# Designing a Minibinder for Bactofilin

The surface this binder covers on bactofilin, a cytoskeletal protein from Bacillaceae, has two parts. One is a helical stretch and its adjoining loop, where hydrophobic side chains lie among positive charges. The other is a patch of strands and turns bearing aromatic and charged residues. The binder is a helical protein of 85 residues. All structures and outcomes here are computed predictions, and none comes from an experiment.

Target sequence: MNLRGNASAYDFHLRGAAHVDGDVTGGTIHGYGEMKVFRDCEADVFSVKGAVEVGGTLNAEQVELYLHFADSRIAEIGGKTIQVKRSKALSILHFLKRFAPDSAKLKVETIEGNGIYLEHTDAKIVRGDRIIIGPGCNIDLVEYHTSFHQDEKATVKAKRRS

Starting binder sequence: DKLLDKNFDILIDFGEKRGNKSMANYFKKVRKEIASNPKEREVAAPVLAAIVVLLLDEDDDEISEEDYEKIEKKVEKKVEKIEKQ

Co-folded model of the target and the binder:
Amino acid sequence: MNLRGNASAYDFHLRGAAHVDGDVTGGTIHGYGEMKVFRDCEADVFSVKGAVEVGGTLNAEQVELYLHFADSRIAEIGGKTIQVKRSKALSILHFLKRFAPDSAKLKVETIEGNGIYLEHTDAKIVRGDRIIIGPGCNIDLVEYHTSFHQDEKATVKAKRRS
Amino acid sequence: DKLLDKNFDILIDFGEKRGNKSMANYFKKVRKEIASNPKEREVAAPVLAAIVVLLLDEDDDEISEEDYEKIEKKVEKKVEKIEKQ
């Protein structure tokens, strides 16, 4: 699906590749595949398995991103609950050695939310109330209010309690 | 060998039917690149079998960490045995 301009619907159910050259607004966005939004994406629920590019801000009450087979790049993520997880199938593929996927990472400038769980994410700033940084992450700065936990296989350069 | 090719077909079809082009293309590429390497095909067999199990069980829900660890350990043992041959 290729759209020049904005897309708006109560329910988006994506299977395959979708390119929107403007904004996306929806109630529920469920996807399995590749989604590219040139500007902003706003929803109540954003749940995508695959690879996502958002040029501006992805903003939803609930953000779930399951990383599959390609990198995702989102400038900013905002939400109440944010979960970024790497597919367990992808982890098993590492036994293929030279064919193991090089990356299925999320690259983002800023993530802001209440509850945040990240895996395999490179970010400059992660800001929220309760933050868990899982394996494979490289975060420059974490700012948290209530709690912060970091996996042994994650890198966080700086943290601040606010 | 015959089971490995069947599992490639299953995973490619799963990706295409779900609209996950990146997944389908990845498995097409792997199939092509290991086609002439018997050792790599032998290692790929248990790996792809495990992925088929994981995908059939977690289409909408995630598998438990305990069940995943059991699958991962089985794959690891099989791969180690093959690599020692």

Each trial makes one mutation in the best design so far and is judged against that design.

## Trial 1: Ile51 to Leu

Binder Ile51, in helix 3, packs against target Ile92 and Leu93. Changing it to Leu leaves the predicted stability of the complex about the same. Leucine keeps these contacts and adds target Ala89, while nearby contacts rearrange. The two similarly sized hydrophobic residues seem interchangeable here, and Ile51 stays.

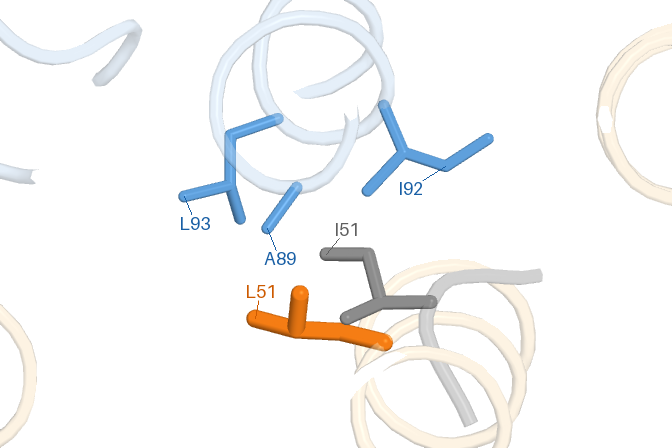
Ile51 to Leu beside target Ala89, Ile92 and Leu93, with the old side chain gray, the new one orange and target residues blue. The close-ups each come from a single predicted structure, whose polar contacts are dashed; the text goes by what most predictions agree on, which may be fewer bonds.

## Trial 2: Tyr26 to Val

In helix 2, binder Tyr26 rests on target Phe69, Leu93 and Pro101 and hydrogen-bonds to the backbone of Phe99. Valine here is predicted to destabilize the complex greatly, and no reliable binding arrangement emerges. It probably cannot fill the ring's space, and it has no hydroxyl for hydrogen bonding. Tyr26 is retained.

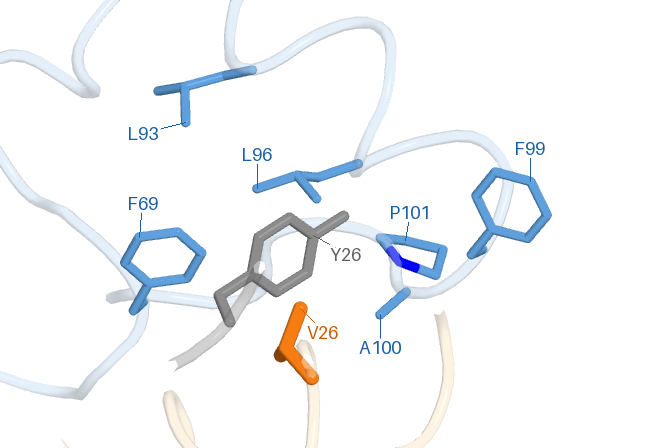
Tyr26 to Val, with target Phe69, Leu93, Leu96, Phe99, Ala100 and Pro101.

## Trial 3: Glu40 to Gly

Binder Glu40, in helix 3, forms a salt bridge with target Arg98 and lies against Phe99. The mutation to Gly is predicted to destabilize the complex. Glycine only grazes Phe99, and binder Tyr26 shifts its hydrogen bond to target Ala100. Losing the bridge and the packing is the likely cost, so Glu40 stays.

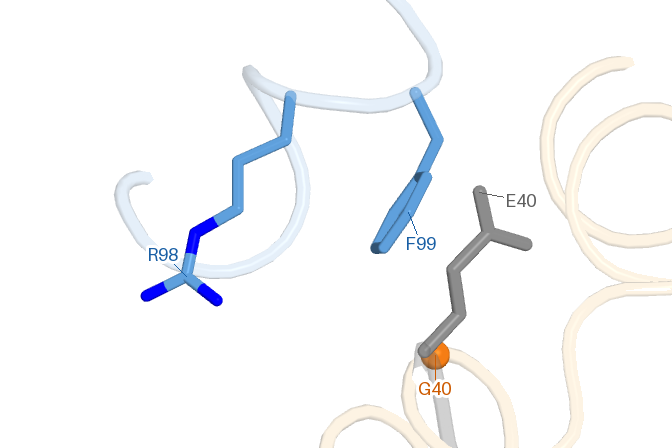
Glu40 to Gly, with target Arg98 and Phe99.

## Trial 4: Glu72 to Gln

Binder Glu72, in helix 4, contacts target Ile92 and Phe95. With Gln in its place, predicted stability hardly moves. Glutamine keeps the same partners, suggesting that shape matters more than charge against these nonpolar residues. The mutation is not kept.

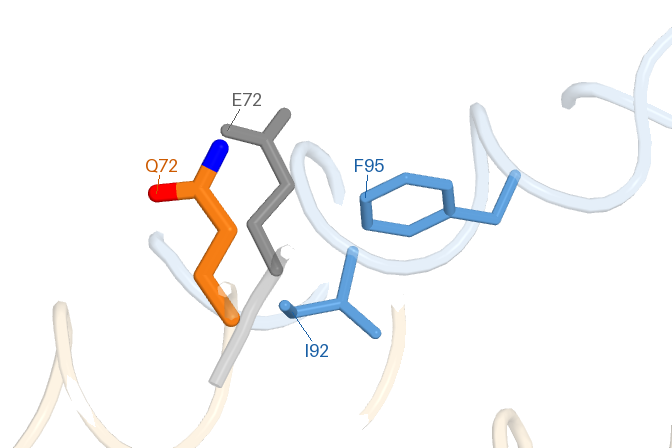
Glu72 to Gln, with target Ile92 and Phe95.

## Trial 5: Glu40 to Asp

This trial changes binder Glu40, the partner of target Arg98 and Phe99, to Asp. The complex is predicted to be destabilized. Aspartate still touches Phe99, but the salt bridge disappears and the binder shifts, taking its Phe14 and Arg18 off target Tyr32. The charge is unchanged, so the shorter reach is probably responsible. Glu40 remains.

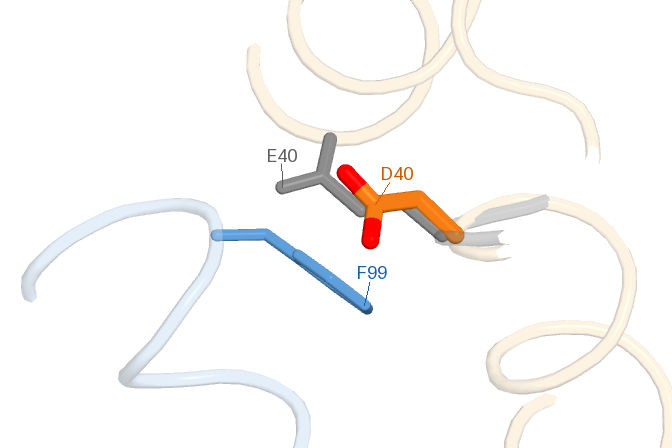
Glu40 to Asp near target Phe99, with the old binder laid onto the new pose.

## Trial 6: Glu65 to Lys

Binder Glu65, in helix 4, makes a salt bridge with target Lys88. Reversing its charge with Lys has little predicted effect on stability. The lysine finds no lasting partner, while binder Leu54 gains contact with target Ala89. This bridge appears dispensable, though the design continues with Glu65.

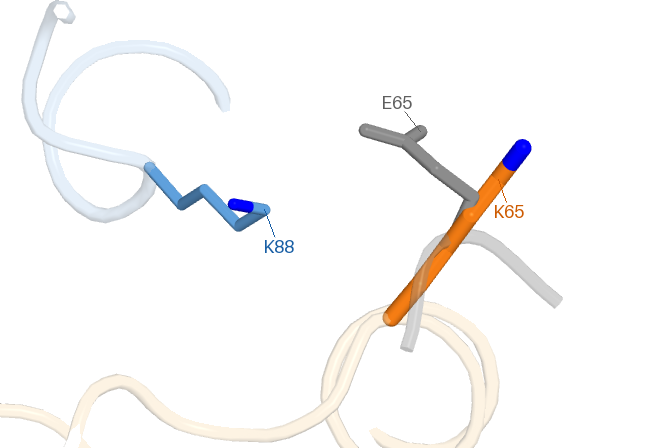
Glu65 to Lys, with target Lys88.

## Trial 7: Glu62 to Leu

Binder Glu62 lies in the loop before helix 4 and touches target Tyr66. Leucine is predicted to leave the complex about as stable as before. It makes no steady contact with the target, which suggests that touching Tyr66 contributes little. Glu62 stays.

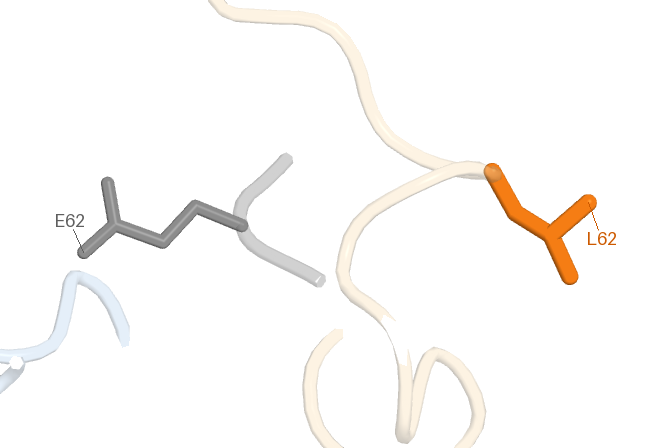
Glu62 to Leu, with the old binder laid onto the new pose and no target residue close enough to draw.

## Trial 8: Glu76 to Asp

In helix 4, binder Glu76 packs against target Phe95. Shortening it to Asp is predicted to destabilize the complex severely, leaving no dependable pose. Aspartate offers less packing surface and suits helices less well, but the contacts do not explain so large an effect. Glu76 is retained.

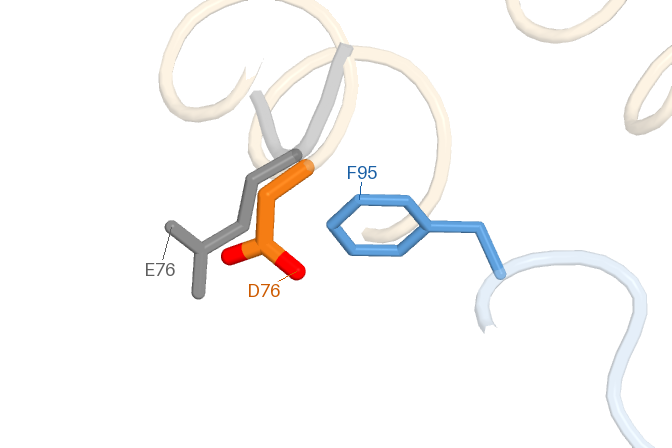
Glu76 to Asp near target Phe95, with the variant laid onto the earlier design's pose.

## Trial 9: Asn20 to Ile

Binder Asn20, in the loop between helices 1 and 2, touches target Tyr32. Mutating it to Ile makes no clear difference to predicted stability. Isoleucine meets target Gly33 instead, and binder Arg18 also leaves Tyr32. Hydrophobic character alone seems insufficient, and the mutation is set aside.

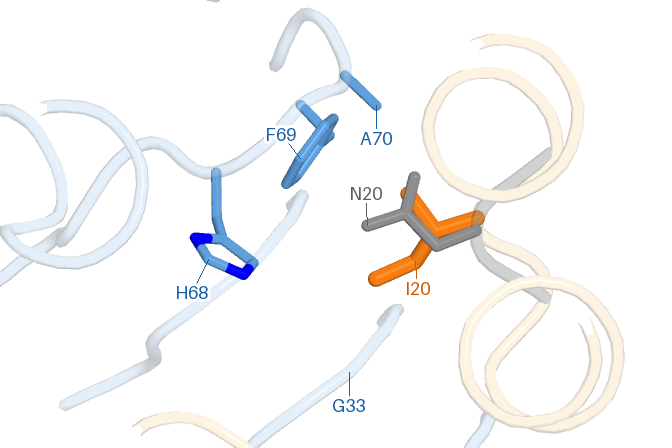
Asn20 to Ile, with target Gly33, His68, Phe69 and Ala70 and the old binder laid onto the new pose.

## Trial 10: Asn20 to Met

The same binder Asn20, resting on target Tyr32, now becomes Met. This mutation is predicted to stabilize the complex. Methionine keeps Tyr32 and extends to target Gly33 and His68. Its long, flexible chain probably follows this surface better than branched isoleucine can. The Met20 variant becomes the best design so far.

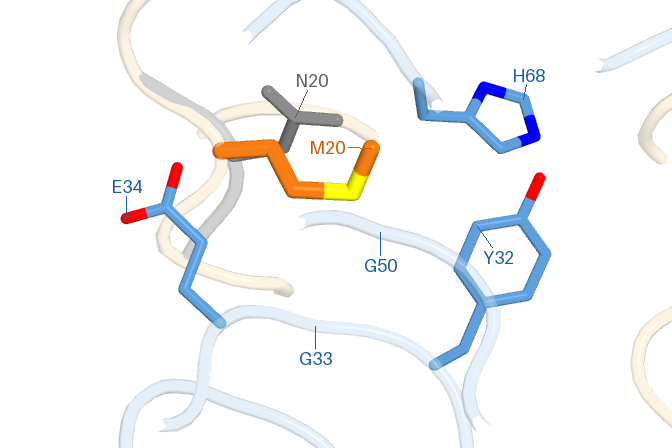
Asn20 to Met, with target Tyr32, Gly33, Glu34, Gly50 and His68 and the old binder laid onto the new pose.

## Trial 11: Glu62 to Arg

Binder Glu62, beside target Tyr66, is changed to Arg. Predicted stability is essentially unchanged. Arginine has no persistent target contact, although neighboring binder Asp61 forms a salt bridge with target Lys49. As with leucine, the side chain at 62 seems to matter little, and Glu62 stays.

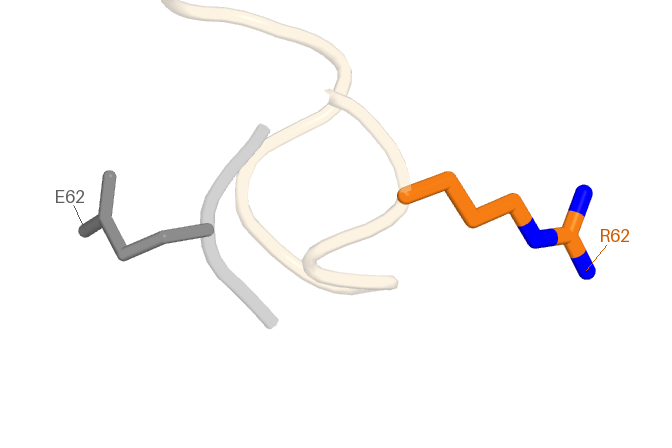
Glu62 to Arg, with the old binder laid onto the new pose and no target residue near enough to show.

## Trial 12: Val30 to Leu

Binder Val30, in helix 2, sits against target Phe99. Enlarging it to Leu is predicted neither to stabilize nor to destabilize the complex appreciably. Leucine keeps Phe99 and also reaches Leu96, so an added contact need not bring a gain. Val30 remains.

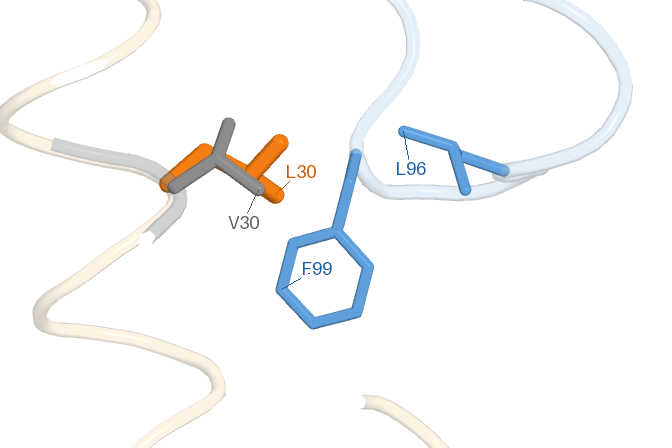
Val30 to Leu, with target Leu96 and Phe99.

## Trial 13: Phe14 to Leu

In helix 1, binder Phe14 packs against target Tyr32. Replacing it with Leu is predicted to stabilize the complex. Leucine only brushes Tyr32, but binder Met20 moves from Tyr32 to target Gly50, and binder Leu55 meets target His68. The smaller side chain may let its neighbors settle more closely. Leu14 is carried forward with Met20.

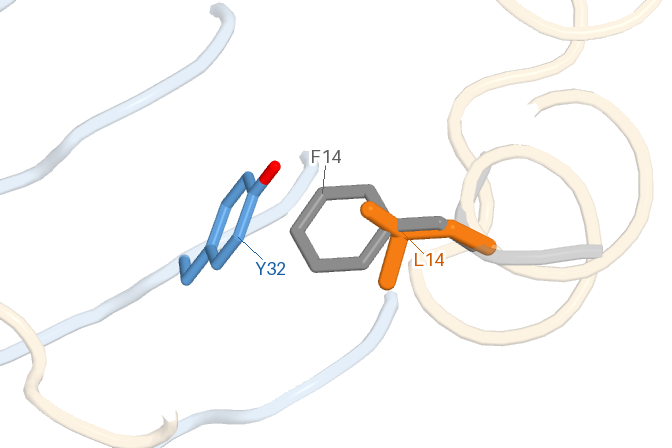
Phe14 to Leu, with target Tyr32.

## Trial 14: Glu40 to Val

Binder Glu40, still paired with target Arg98 and lying on Phe99, is mutated to Val. A large destabilization of the complex is predicted. Valine touches Phe99 but cannot form the salt bridge, and binder Tyr26 and Val30 lose their interactions with Phe99. Every replacement tried here loses the bridge, which suggests that glutamate's charge and length together secure this region. Glu40 stays.

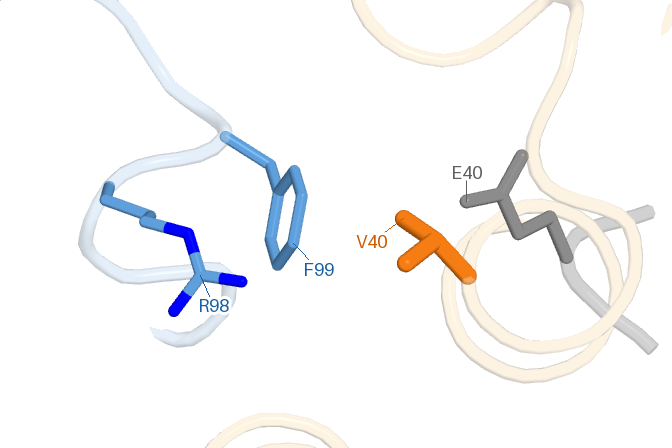
Glu40 to Val, with target Arg98 and Phe99.

## Trial 15: Arg18 to Ser

Binder Arg18, in helix 1, touches target Tyr32 and Arg15, placing like charges close together. Serine at this position is predicted to stabilize the complex. It keeps the Tyr32 contact and probably relieves repulsion from Arg15, which pairs with binder Asp60 in the resulting model. Ser18 is kept.

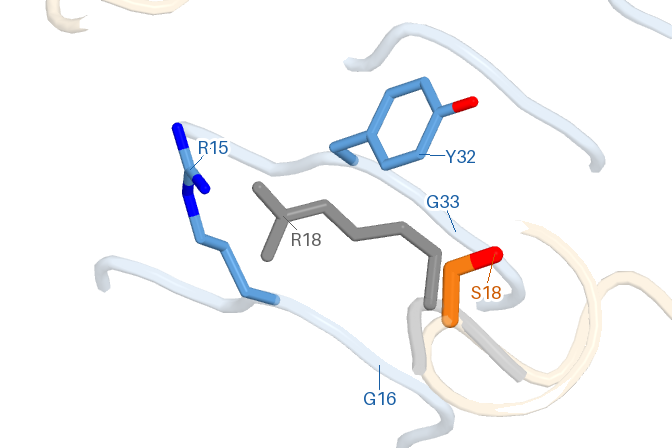
Arg18 to Ser, with target Arg15, Gly16, Tyr32 and Gly33.

## The final design

The best design overall combines Phe14 to Leu, Arg18 to Ser and Asn20 to Met. Its complex is predicted to be far more stable than the starting one, and its interface is modelled with confidence.

Final binder sequence: DKLLDKNFDILIDLGEKSGMKSMANYFKKVRKEIASNPKEREVAAPVLAAIVVLLLDEDDDEISEEDYEKIEKKVEKKVEKIEKQ

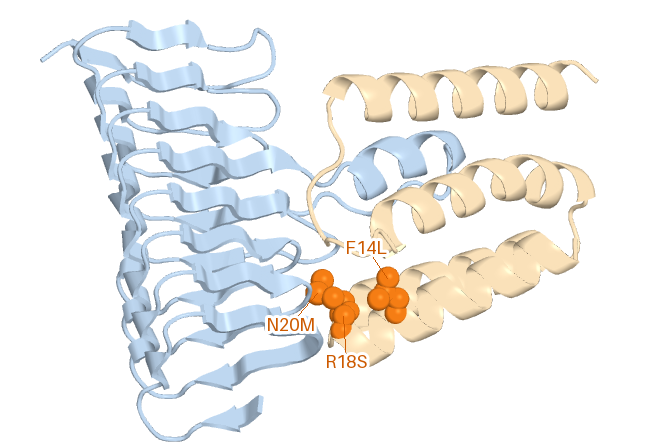
The whole final complex, with the target pale blue, the binder pale orange and the side chains that differ from the start as orange spheres.

## What this target wants from a binder

The predictions favor hydrophobic cover for target Phe69, Ile92, Leu93, Leu96 and Phe99, supplied by binder Met23, Tyr26, Phe27, Val30, Ile34, Val47 and Ile51. Of these, only positions 26, 30 and 51 are tested. Position 26 favors a large ring that can hydrogen-bond, while 30 and 51 also accept leucine. Glutamate is preferred at binder position 40, reaching target Arg98, and at 76, against target Phe95.

Near target Tyr32 and Arg15, the models favor leucine over phenylalanine at binder position 14, a small neutral residue at 18 and a long, flexible hydrophobic residue at 20. Binder positions 62, 65 and 72 tolerate the charge changes tried. The predictions argue against shrinking binder Tyr26, shortening Glu40 or Glu76, and placing a positive side chain beside target Arg15.